User: The target is a polyketide synthase from an unclassified Streptomyces, possibly just one domain of it. Its sequence is: MSSNIHPHSQEGLEAWLAEQIATHVGVPSGQILPDVDFADHGLESVSAFVLCGDIETYLDLAIEPTAAWDHPTVRALAQYLRGQLDLRDGPELSGLGSAKDHGGAGS
The binder is a nanobody, numbered here straight along the chain rather than by an antibody scheme. Its starting sequence is: EVQLQASGGGFVQPGGSLRLSCAASGATSSFYIKGWFRQAPGKEREFVSAIVLDGGETHYYADSVKGRFTISRDNSKNTVYLQMNSLRAEDTATYYCAWDRSKIMSRGFDYWGQGTQVTVSS

The predicted pose of the binder on its target:
Amino acid sequence: MSSNIHPHSQEGLEAWLAEQIATHVGVPSGQILPDVDFADHGLESVSAFVLCGDIETYLDLAIEPTAAWDHPTVRALAQYLRGQLDLRDGPELSGLGSAKDHGGAGS
Amino acid sequence: EVQLQASGGGFVQPGGSLRLSCAASGATSSFYIKGWFRQAPGKEREFVSAIVLDGGETHYYADSVKGRFTISRDNSKNTVYLQMNSLRAEDTATYYCAWDRSKIMSRGFDYWGQGTQVTVSS
Repeated sequence: MSSNIHPHSQEGLEAWLAEQIATHVGVPSGQILPDVDFADHGLESVSAFVLCGDIETYLDLAIEPTAAWDHPTVRALAQYLRGQLDLRDGPELSGLGSAKDHGGAGS
Repeated sequence: EVQLQASGGGFVQPGGSLRLSCAASGATSSFYIKGWFRQAPGKEREFVSAIVLDGGETHYYADSVKGRFTISRDNSKNTVYLQMNSLRAEDTATYYCAWDRSKIMSRGFDYWGQGTQVTVSS
């Protein structure tokens, strides 16, 4: 059954980013806190560049390879990415706790 | 202490080329990231390119410069280069080199050079 969270919503991006960072750091994703600097999680610089490349692939979105330095927490980077997606596609419409049965519909 | 000296900027016509240099002096060992940034008047500073040294050597480019700019280095001279080809008006900016020692991310790059101006106009 599909998730109630749109994968590219703010919450979905935060979850995906936490998983990627947790993998690079070698901890469970629940230990990656959304308002803690990546540096304080111990993320290596090379991993931050790889993450940005993975983001480009995951979202089909051109971003600066240094985005993780400019937006150095899961929450901040997710906010930045959501904004970039809005500029490319228009605002994402999935709401809090809603099913996806209304995705993209007009009005 | 490290000092970075960026040079090689100038005036060039669209379609032209320039090569920027960033020479480091002082305690030049143990840098993991060596990069270039630029800032046009009234715009935020943006990433251009970097060499990342962590067991290997990987080159990164902003999407806007891929295929036109090439980063390289000469370790014997403690110098990083940016070859800029097929220059466009939107490449006009002050170009800064920045180097970082931290293998673990830091909040910013440790050392910045003075900028060198690149102006692309007909």
How does this starting design sit on the target?

Model: Everything here, poses and binding effects alike, comes from computer models, not from experiments. In the modelled pose, the nanobody covers a largely greasy surface made by the target's helices and the loops between them. M105 in CDR3 does much of the work, nestling among target F38, L43, A48, A68 and W69 while its backbone hydrogen-bonds with the backbone of L43. I33 in CDR1 and V52 in CDR2 rest against target F49, with I33 also meeting S45 and V52 meeting V46. From the framework, F47 and Y60 contact F49 and P65. The K103 backbone hydrogen-bonds to S45, and I104 lies against G42. This is the first template.

User: If L53W and I104E were made together, would you call the result a stronger or weaker binder?

Model: Stronger, by prediction, so both mutations enter the template. L53, in CDR2, has no steady target contact, while W53 lightly meets target V46. In CDR3, I104 gives up its packing against G42, and E104 only grazes S45. Nearby, D54 also gains contact with V50. A larger aromatic side chain beside a greasy patch may help, but the two mutations came together, so neither can be given the credit.

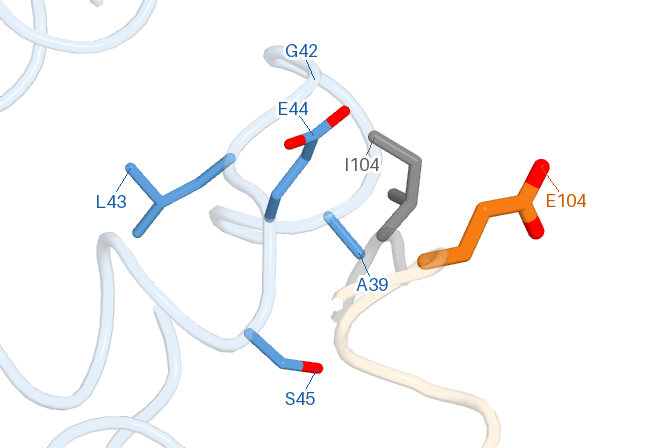
I104E in close-up, with the old side chain gray, the new one orange and target residues A39, G42, L43, E44 and S45 blue. Throughout, dashed lines are the polar contacts of just the one model drawn; a bond that most other predictions lack is treated as absent in the text.

User: How would V52I change the binder's engagement with the target?

Model: It weakens engagement, according to the model, and V52 stays. Both valine and isoleucine at this CDR2 position rest on target V46 and F49, so the direct contacts look alike. The differences are around it: I33 loses V46, D54 loses V50, and the Y60 side chain loses its hydrogen bond to the F49 backbone. The E104 backbone gains one to S45. Perhaps the slightly larger side chain disturbs a fit that valine already satisfies.

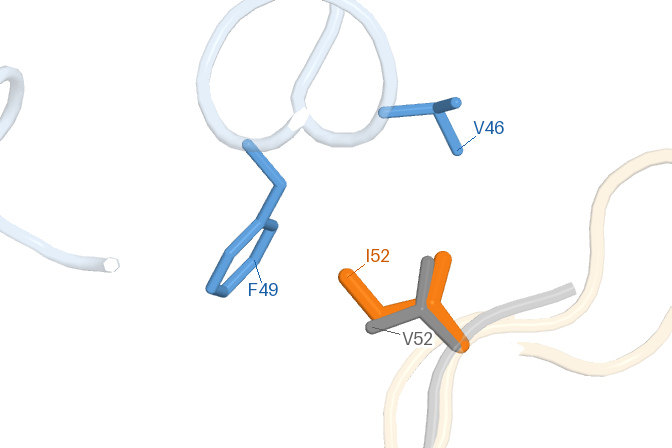
V52I beside target V46 and F49, with the old binder laid onto the new pose.

User: Does binding survive S102I and M105S, made together?

Model: No, it is predicted to weaken severely, and the template is unchanged. Before the mutations, the S102 side chain hydrogen-bonds to the backbone of target V46, and M105 fills its greasy site between F38, L43, A48, A68 and W69. Afterwards the model can't place the binder reliably, so there are no new contacts to trust. The pair puts a greasy side chain where a polar one was bonding and a small polar one where a greasy one was buried, a plausible reason for the collapse. How much each contributes is unknown.

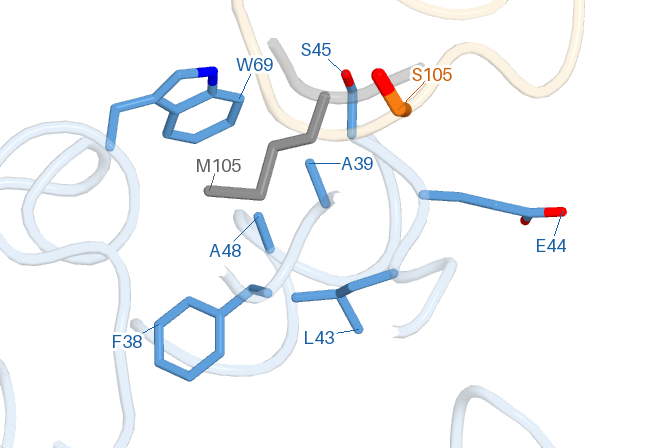
M105S in close-up, with target residues F38, A39, L43, E44, S45, A48 and W69.

User: What is the expected binding outcome of M105F?

Model: Probably unchanged binding, so M105 stays in the template. F105 keeps all of methionine's greasy neighbours and adds target A39 and P72, along with a backbone hydrogen bond to L43. Against that, the K103 backbone loses its hydrogen bonds to S45, and the Y60 side chain loses its bond to the F49 backbone. These gains and losses may roughly cancel. Either way, a flat aromatic ring seems acceptable here.

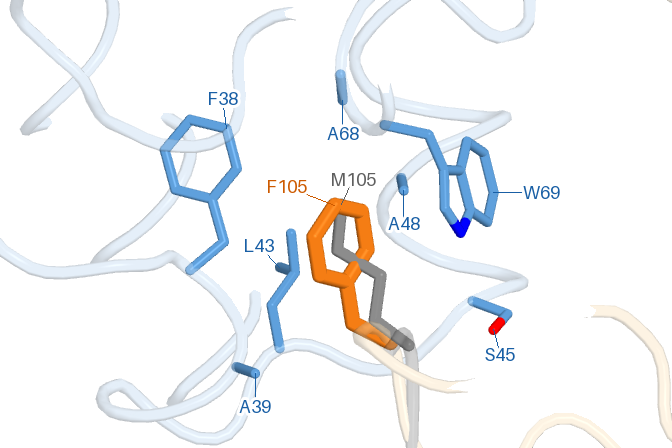
M105F among target residues F38, A39, L43, S45, A48, A68 and W69.

User: Does T58L reduce the binder's affinity for the target?

Model: No, affinity is predicted to increase, and L58 joins W53 and E104 in the template. T58, at the end of CDR2, has no steady contact with the target. L58 makes a light one with V50, though D54 loses its contact with V46. Swapping a partly polar side chain for a greasy one probably suits a neighbour like valine.

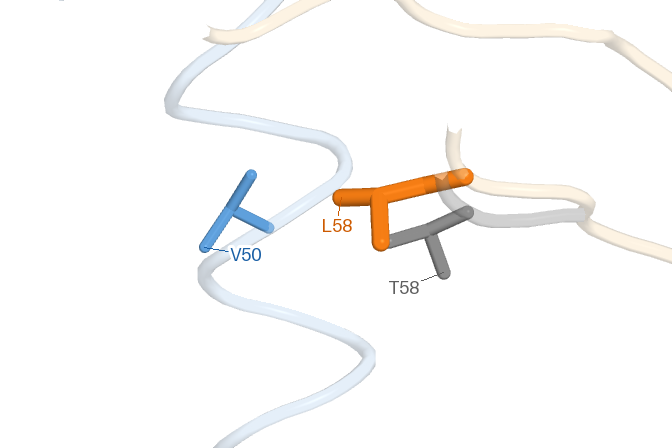
T58L in close-up, with target residue V50.

User: If W53L were made, returning position 53 to its original leucine, would the result be a stronger or weaker binder?

Model: Weaker, by prediction, so W53 remains. The contacts don't explain why, since tryptophan and leucine both make only a light touch on target V46. Still, this variant isolates position 53, and it suggests that the tryptophan matters in this template. Its larger aromatic surface is the likeliest reason.

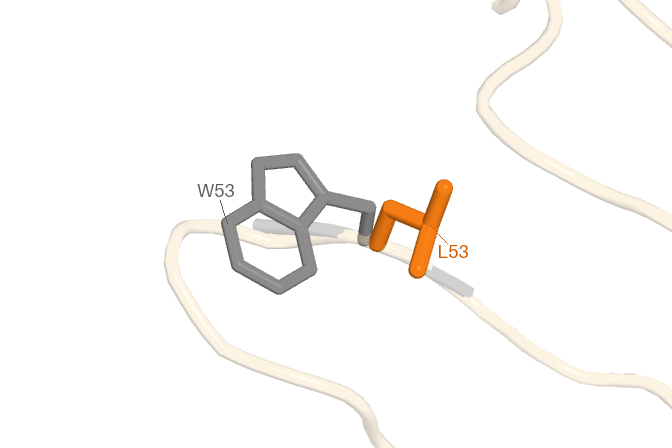
W53L in close-up, with no target residue near enough to be drawn.

User: How would M105W change the binder's engagement with the target?

Model: It is predicted to weaken engagement, and M105 is kept. W105 still meets the same target residues as methionine: F38, A39, L43, A48, A68 and W69. What disappears is the hydrogen bond between the backbones of residue 105 and target L43. D54 regains V46 and the S106 backbone gains a bond to S45, without making up the difference. Tryptophan may simply be too bulky to keep the backbone in place.

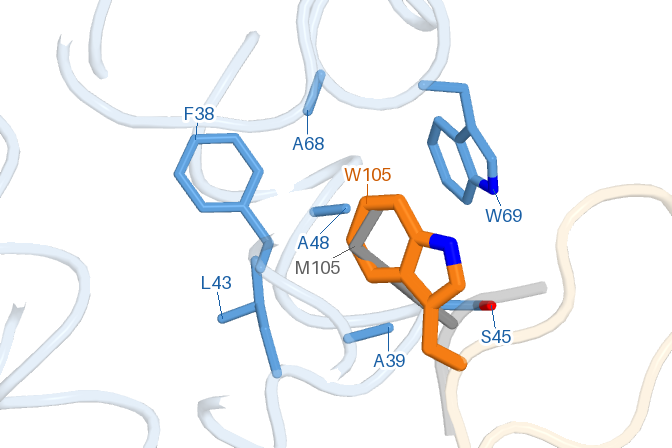
M105W among target residues F38, A39, L43, S45, A48, A68 and W69.

User: Does binding survive F109Y?

Model: Yes, and it is predicted to improve, so Y109 joins the template. The direct contact doesn't explain this: F109, late in CDR3, packs against target F49, while Y109 touches it only lightly. Elsewhere, D63 comes against E64, and the M105 backbone gains a hydrogen bond to S45. That last bond may be part of the benefit.

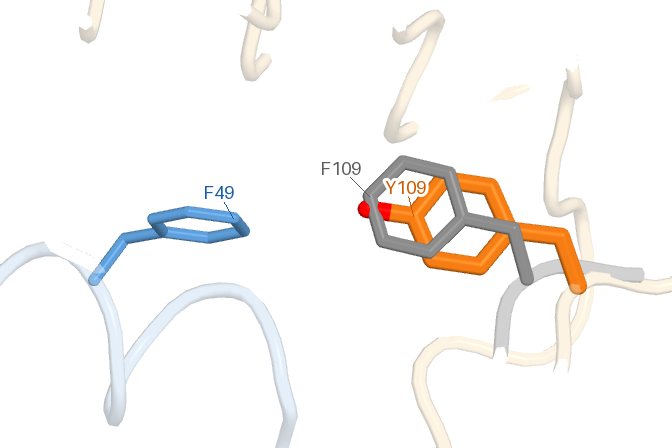
F109Y in close-up, with target residue F49.

User: What is the expected binding outcome of D54S with K103T?

Model: Probably unchanged binding, and the template stays as it was. D54 sits against target V46, and S54 lightly touches V46 and V50. The larger change is in CDR3, where K103 forms a salt bridge with E44 and its backbone bonds to S45. T103 only brushes E44, and the M105 backbone bond to S45 goes too. The salt bridge may therefore be worth little, although D54S could be masking a cost.

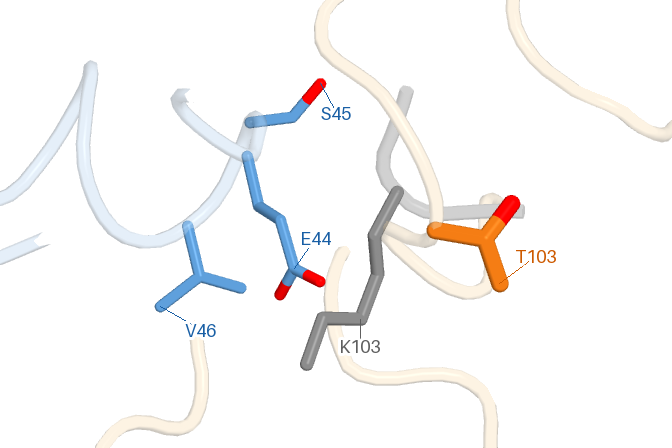
K103T in close-up, with target residues E44, S45 and V46.

User: Does E104T reduce the binder's affinity for the target?

Model: No, affinity is predicted to hold steady, and E104 stays. With either residue, the backbone at 104 hydrogen-bonds to target S45. The K103 and M105 backbones lose their own bonds to S45, with no clear effect on the prediction. Since the contact at 104 comes from the backbone, the side chain may matter little.

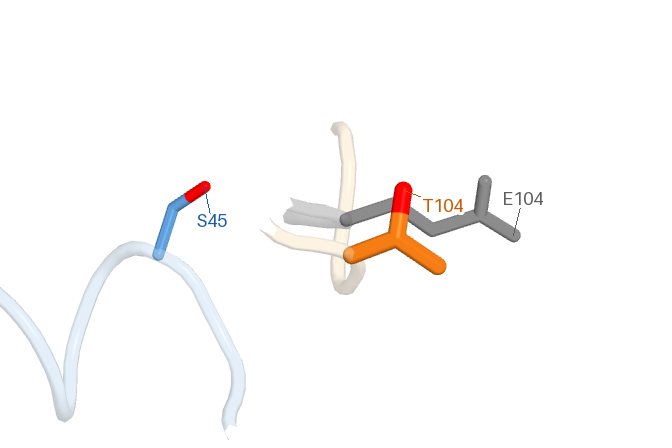
E104T in close-up, with target residue S45.

User: If L58P were made, would you call the result a stronger or weaker binder?

Model: Much weaker, by prediction, so L58 is kept. Leucine's only listed contact is a light one with target V50, and with P58 the model can't settle on a dependable placement. Losing one light contact hardly accounts for so large a drop. Proline restricts the backbone, so it may distort the end of CDR2.

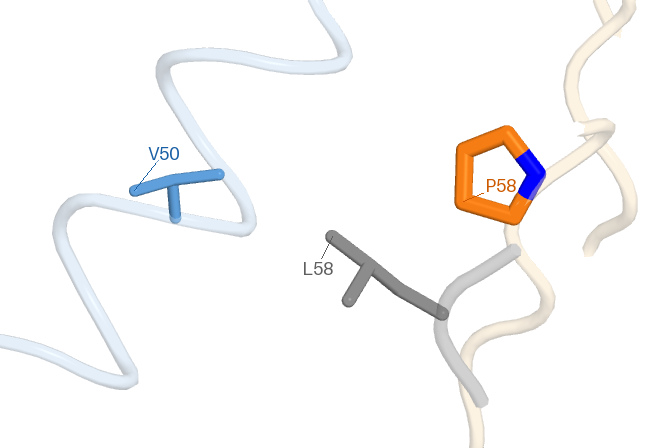
L58P in close-up, with target residue V50.

User: How would I33V and V52F together change the binder's engagement with the target?

Model: They are predicted to weaken it drastically, and the template keeps I33 and V52. I33 rests on target S45, V46 and F49, and V52 shares the last two. After the mutations, the pose is too uncertain to read. One side chain shrinks while the other grows, which may spoil their shared fit against V46 and F49. The pair can't show which change does more harm.

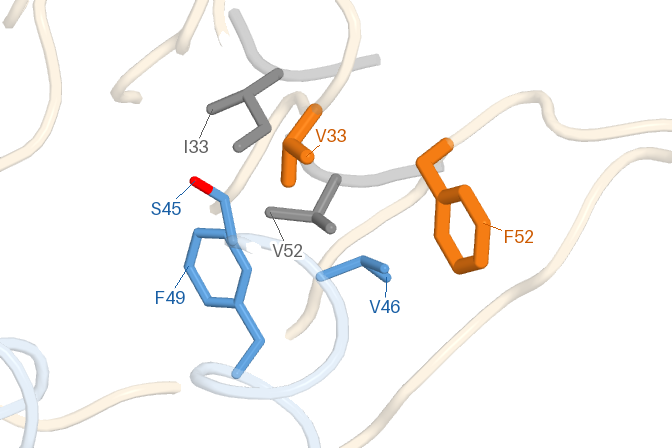
I33V and V52F in close-up, with target residues S45, V46 and F49.

User: Does binding survive R101S and K103E, which reverses the charge at 103?

Model: Yes, it is predicted to stay intact, with no gain, so the template doesn't change. Neither R101 nor S101 has a steady target contact. K103 loses its salt bridge with target E44, and E103 places a like charge close to that residue. The backbone at 103 still bonds with the S45 backbone, which may help it tolerate the swap. As before, a second mutation is present and could hide an effect.

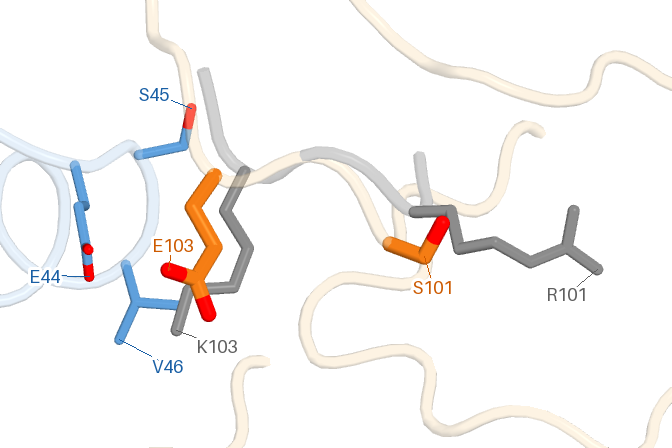
K103E and R101S in close-up, with target residues E44, S45 and V46.

User: What is the expected binding outcome of D54M, K103H and Y109E together?

Model: Probably greatly diminished binding, so none is adopted. In the template, D54 meets target V46, K103 pairs with E44, and Y109 lightly touches F49. The new pose isn't reliable enough to give contacts for any of the three. A charged glutamate near greasy F49 is one plausible problem, but the variant doesn't separate it from the other two.

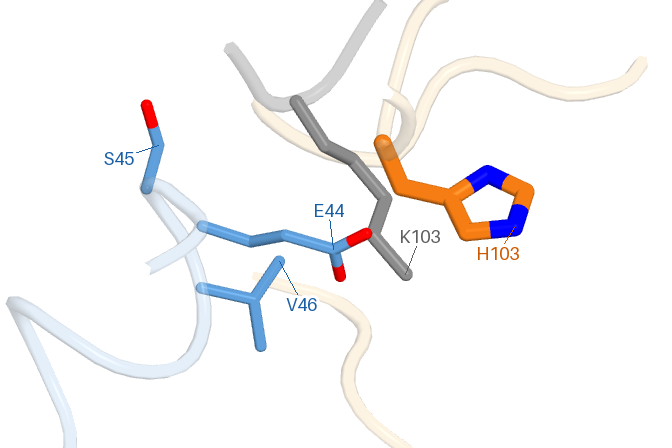
K103H near target residues E44, S45 and V46, with the variant laid onto the earlier design's pose.

User: Does L58T, which restores the original threonine, reduce the binder's affinity for the target?

Model: Yes, affinity is predicted to fall sharply, and L58 stays. The light contact with target V50 disappears, consistent with a greasy side chain being preferred there. The contact is too small to explain the size of the drop, which is also larger than the plain gain from T58L. The template now carries Y109, so the setting isn't identical.

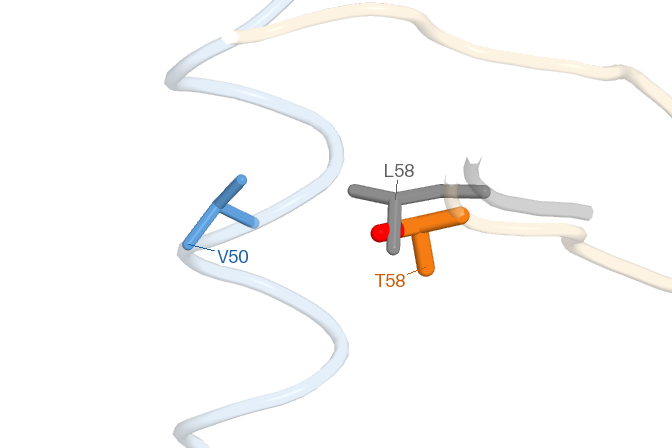
L58T in close-up, with target residue V50.

User: If Y32P, D54Y and K103H were made together, would the result be a stronger or weaker binder?

Model: Stronger, by prediction, and all three enter the template. In CDR1, Y32 only skims target V46, while P32 sits firmly against it. In CDR2, D54 meets V46 alone, and Y54 reaches both V46 and V50. H103 gives up the salt bridge with E44 and just grazes it. The S102 side chain gains hydrogen bonds to the backbones of S45 and V46, while the M105 backbone loses its bond to S45. Added greasy contact may outweigh the lost charge pair, but the credit can't be divided.

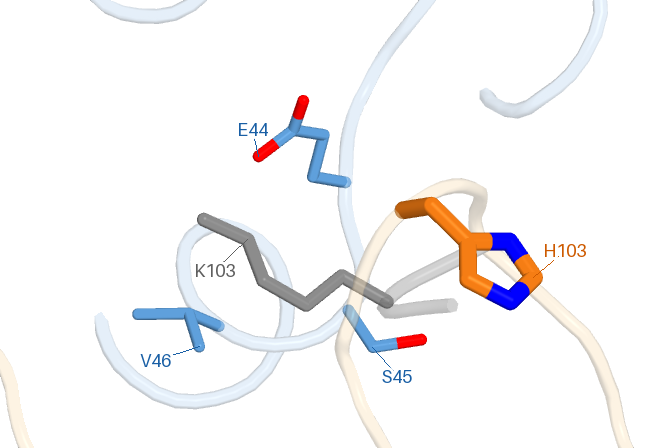
K103H in close-up, with target residues E44, S45 and V46.

User: Which design is the best overall, and what does it carry?

Model: It is this last template, with Y32P, L53W, D54Y, T58L, K103H, I104E and F109Y. It is predicted to bind far better than the starting design, and its modelled interface is confident. Its sequence is: EVQLQASGGGFVQPGGSLRLSCAASGATSSFPIKGWFRQAPGKEREFVSAIVWYGGELHYYADSVKGRFTISRDNSKNTVYLQMNSLRAEDTATYYCAWDRSHEMSRGYDYWGQGTQVTVSS

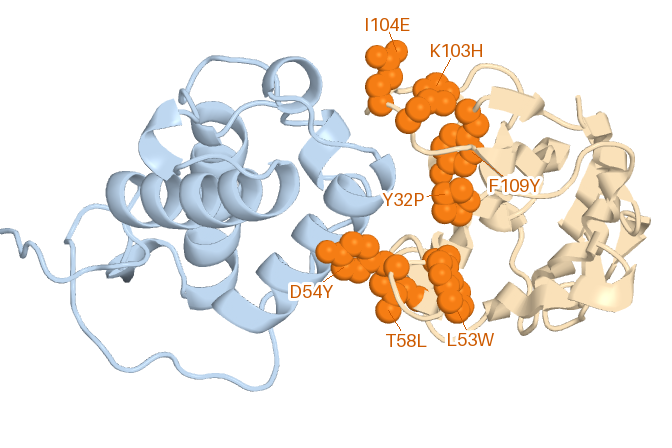
The whole final complex, with the target pale blue, the binder pale orange and the side chains that differ from the start shown as orange spheres.

User: So what does this target want from a binder?

Model: The predictions favor greasy side chains shaped to the patch around target V46, F49 and V50, and a CDR3 that fills the site between F38, L43, A48, A68 and W69. At 105, methionine or phenylalanine serves about equally well, and tryptophan does worse. Serine there failed badly, though alongside S102I. At 52, valine is favored over isoleucine, and I33 is best left beside it, since changing both was very costly. Position 58 wants leucine, not proline or threonine, and 53 prefers tryptophan to leucine. At 109, tyrosine is favored over phenylalanine, and glutamate is a risk, seen only in a failed combination.

Position 54 may suit tyrosine, and 32 proline, but those gains came together with K103H. The charge pair with E44 looks dispensable: threonine, glutamate and histidine at 103 all appear in variants that held level or improved, always with other mutations. At 104, glutamate and threonine perform alike, so what seems to count is the backbone bond to S45. S102 is worth keeping for its hydrogen bonds to the target's backbone, though its only test was paired with M105S.

Some contacts in the final model were never tested by mutation: F47 and Y60 against F49 and P65, K66 with E56, and R107 with W69 and D70. Keeping them is the cautious choice. What to avoid is extra bulk where the fit is already close, polar replacements at greasy positions, and proline at 58.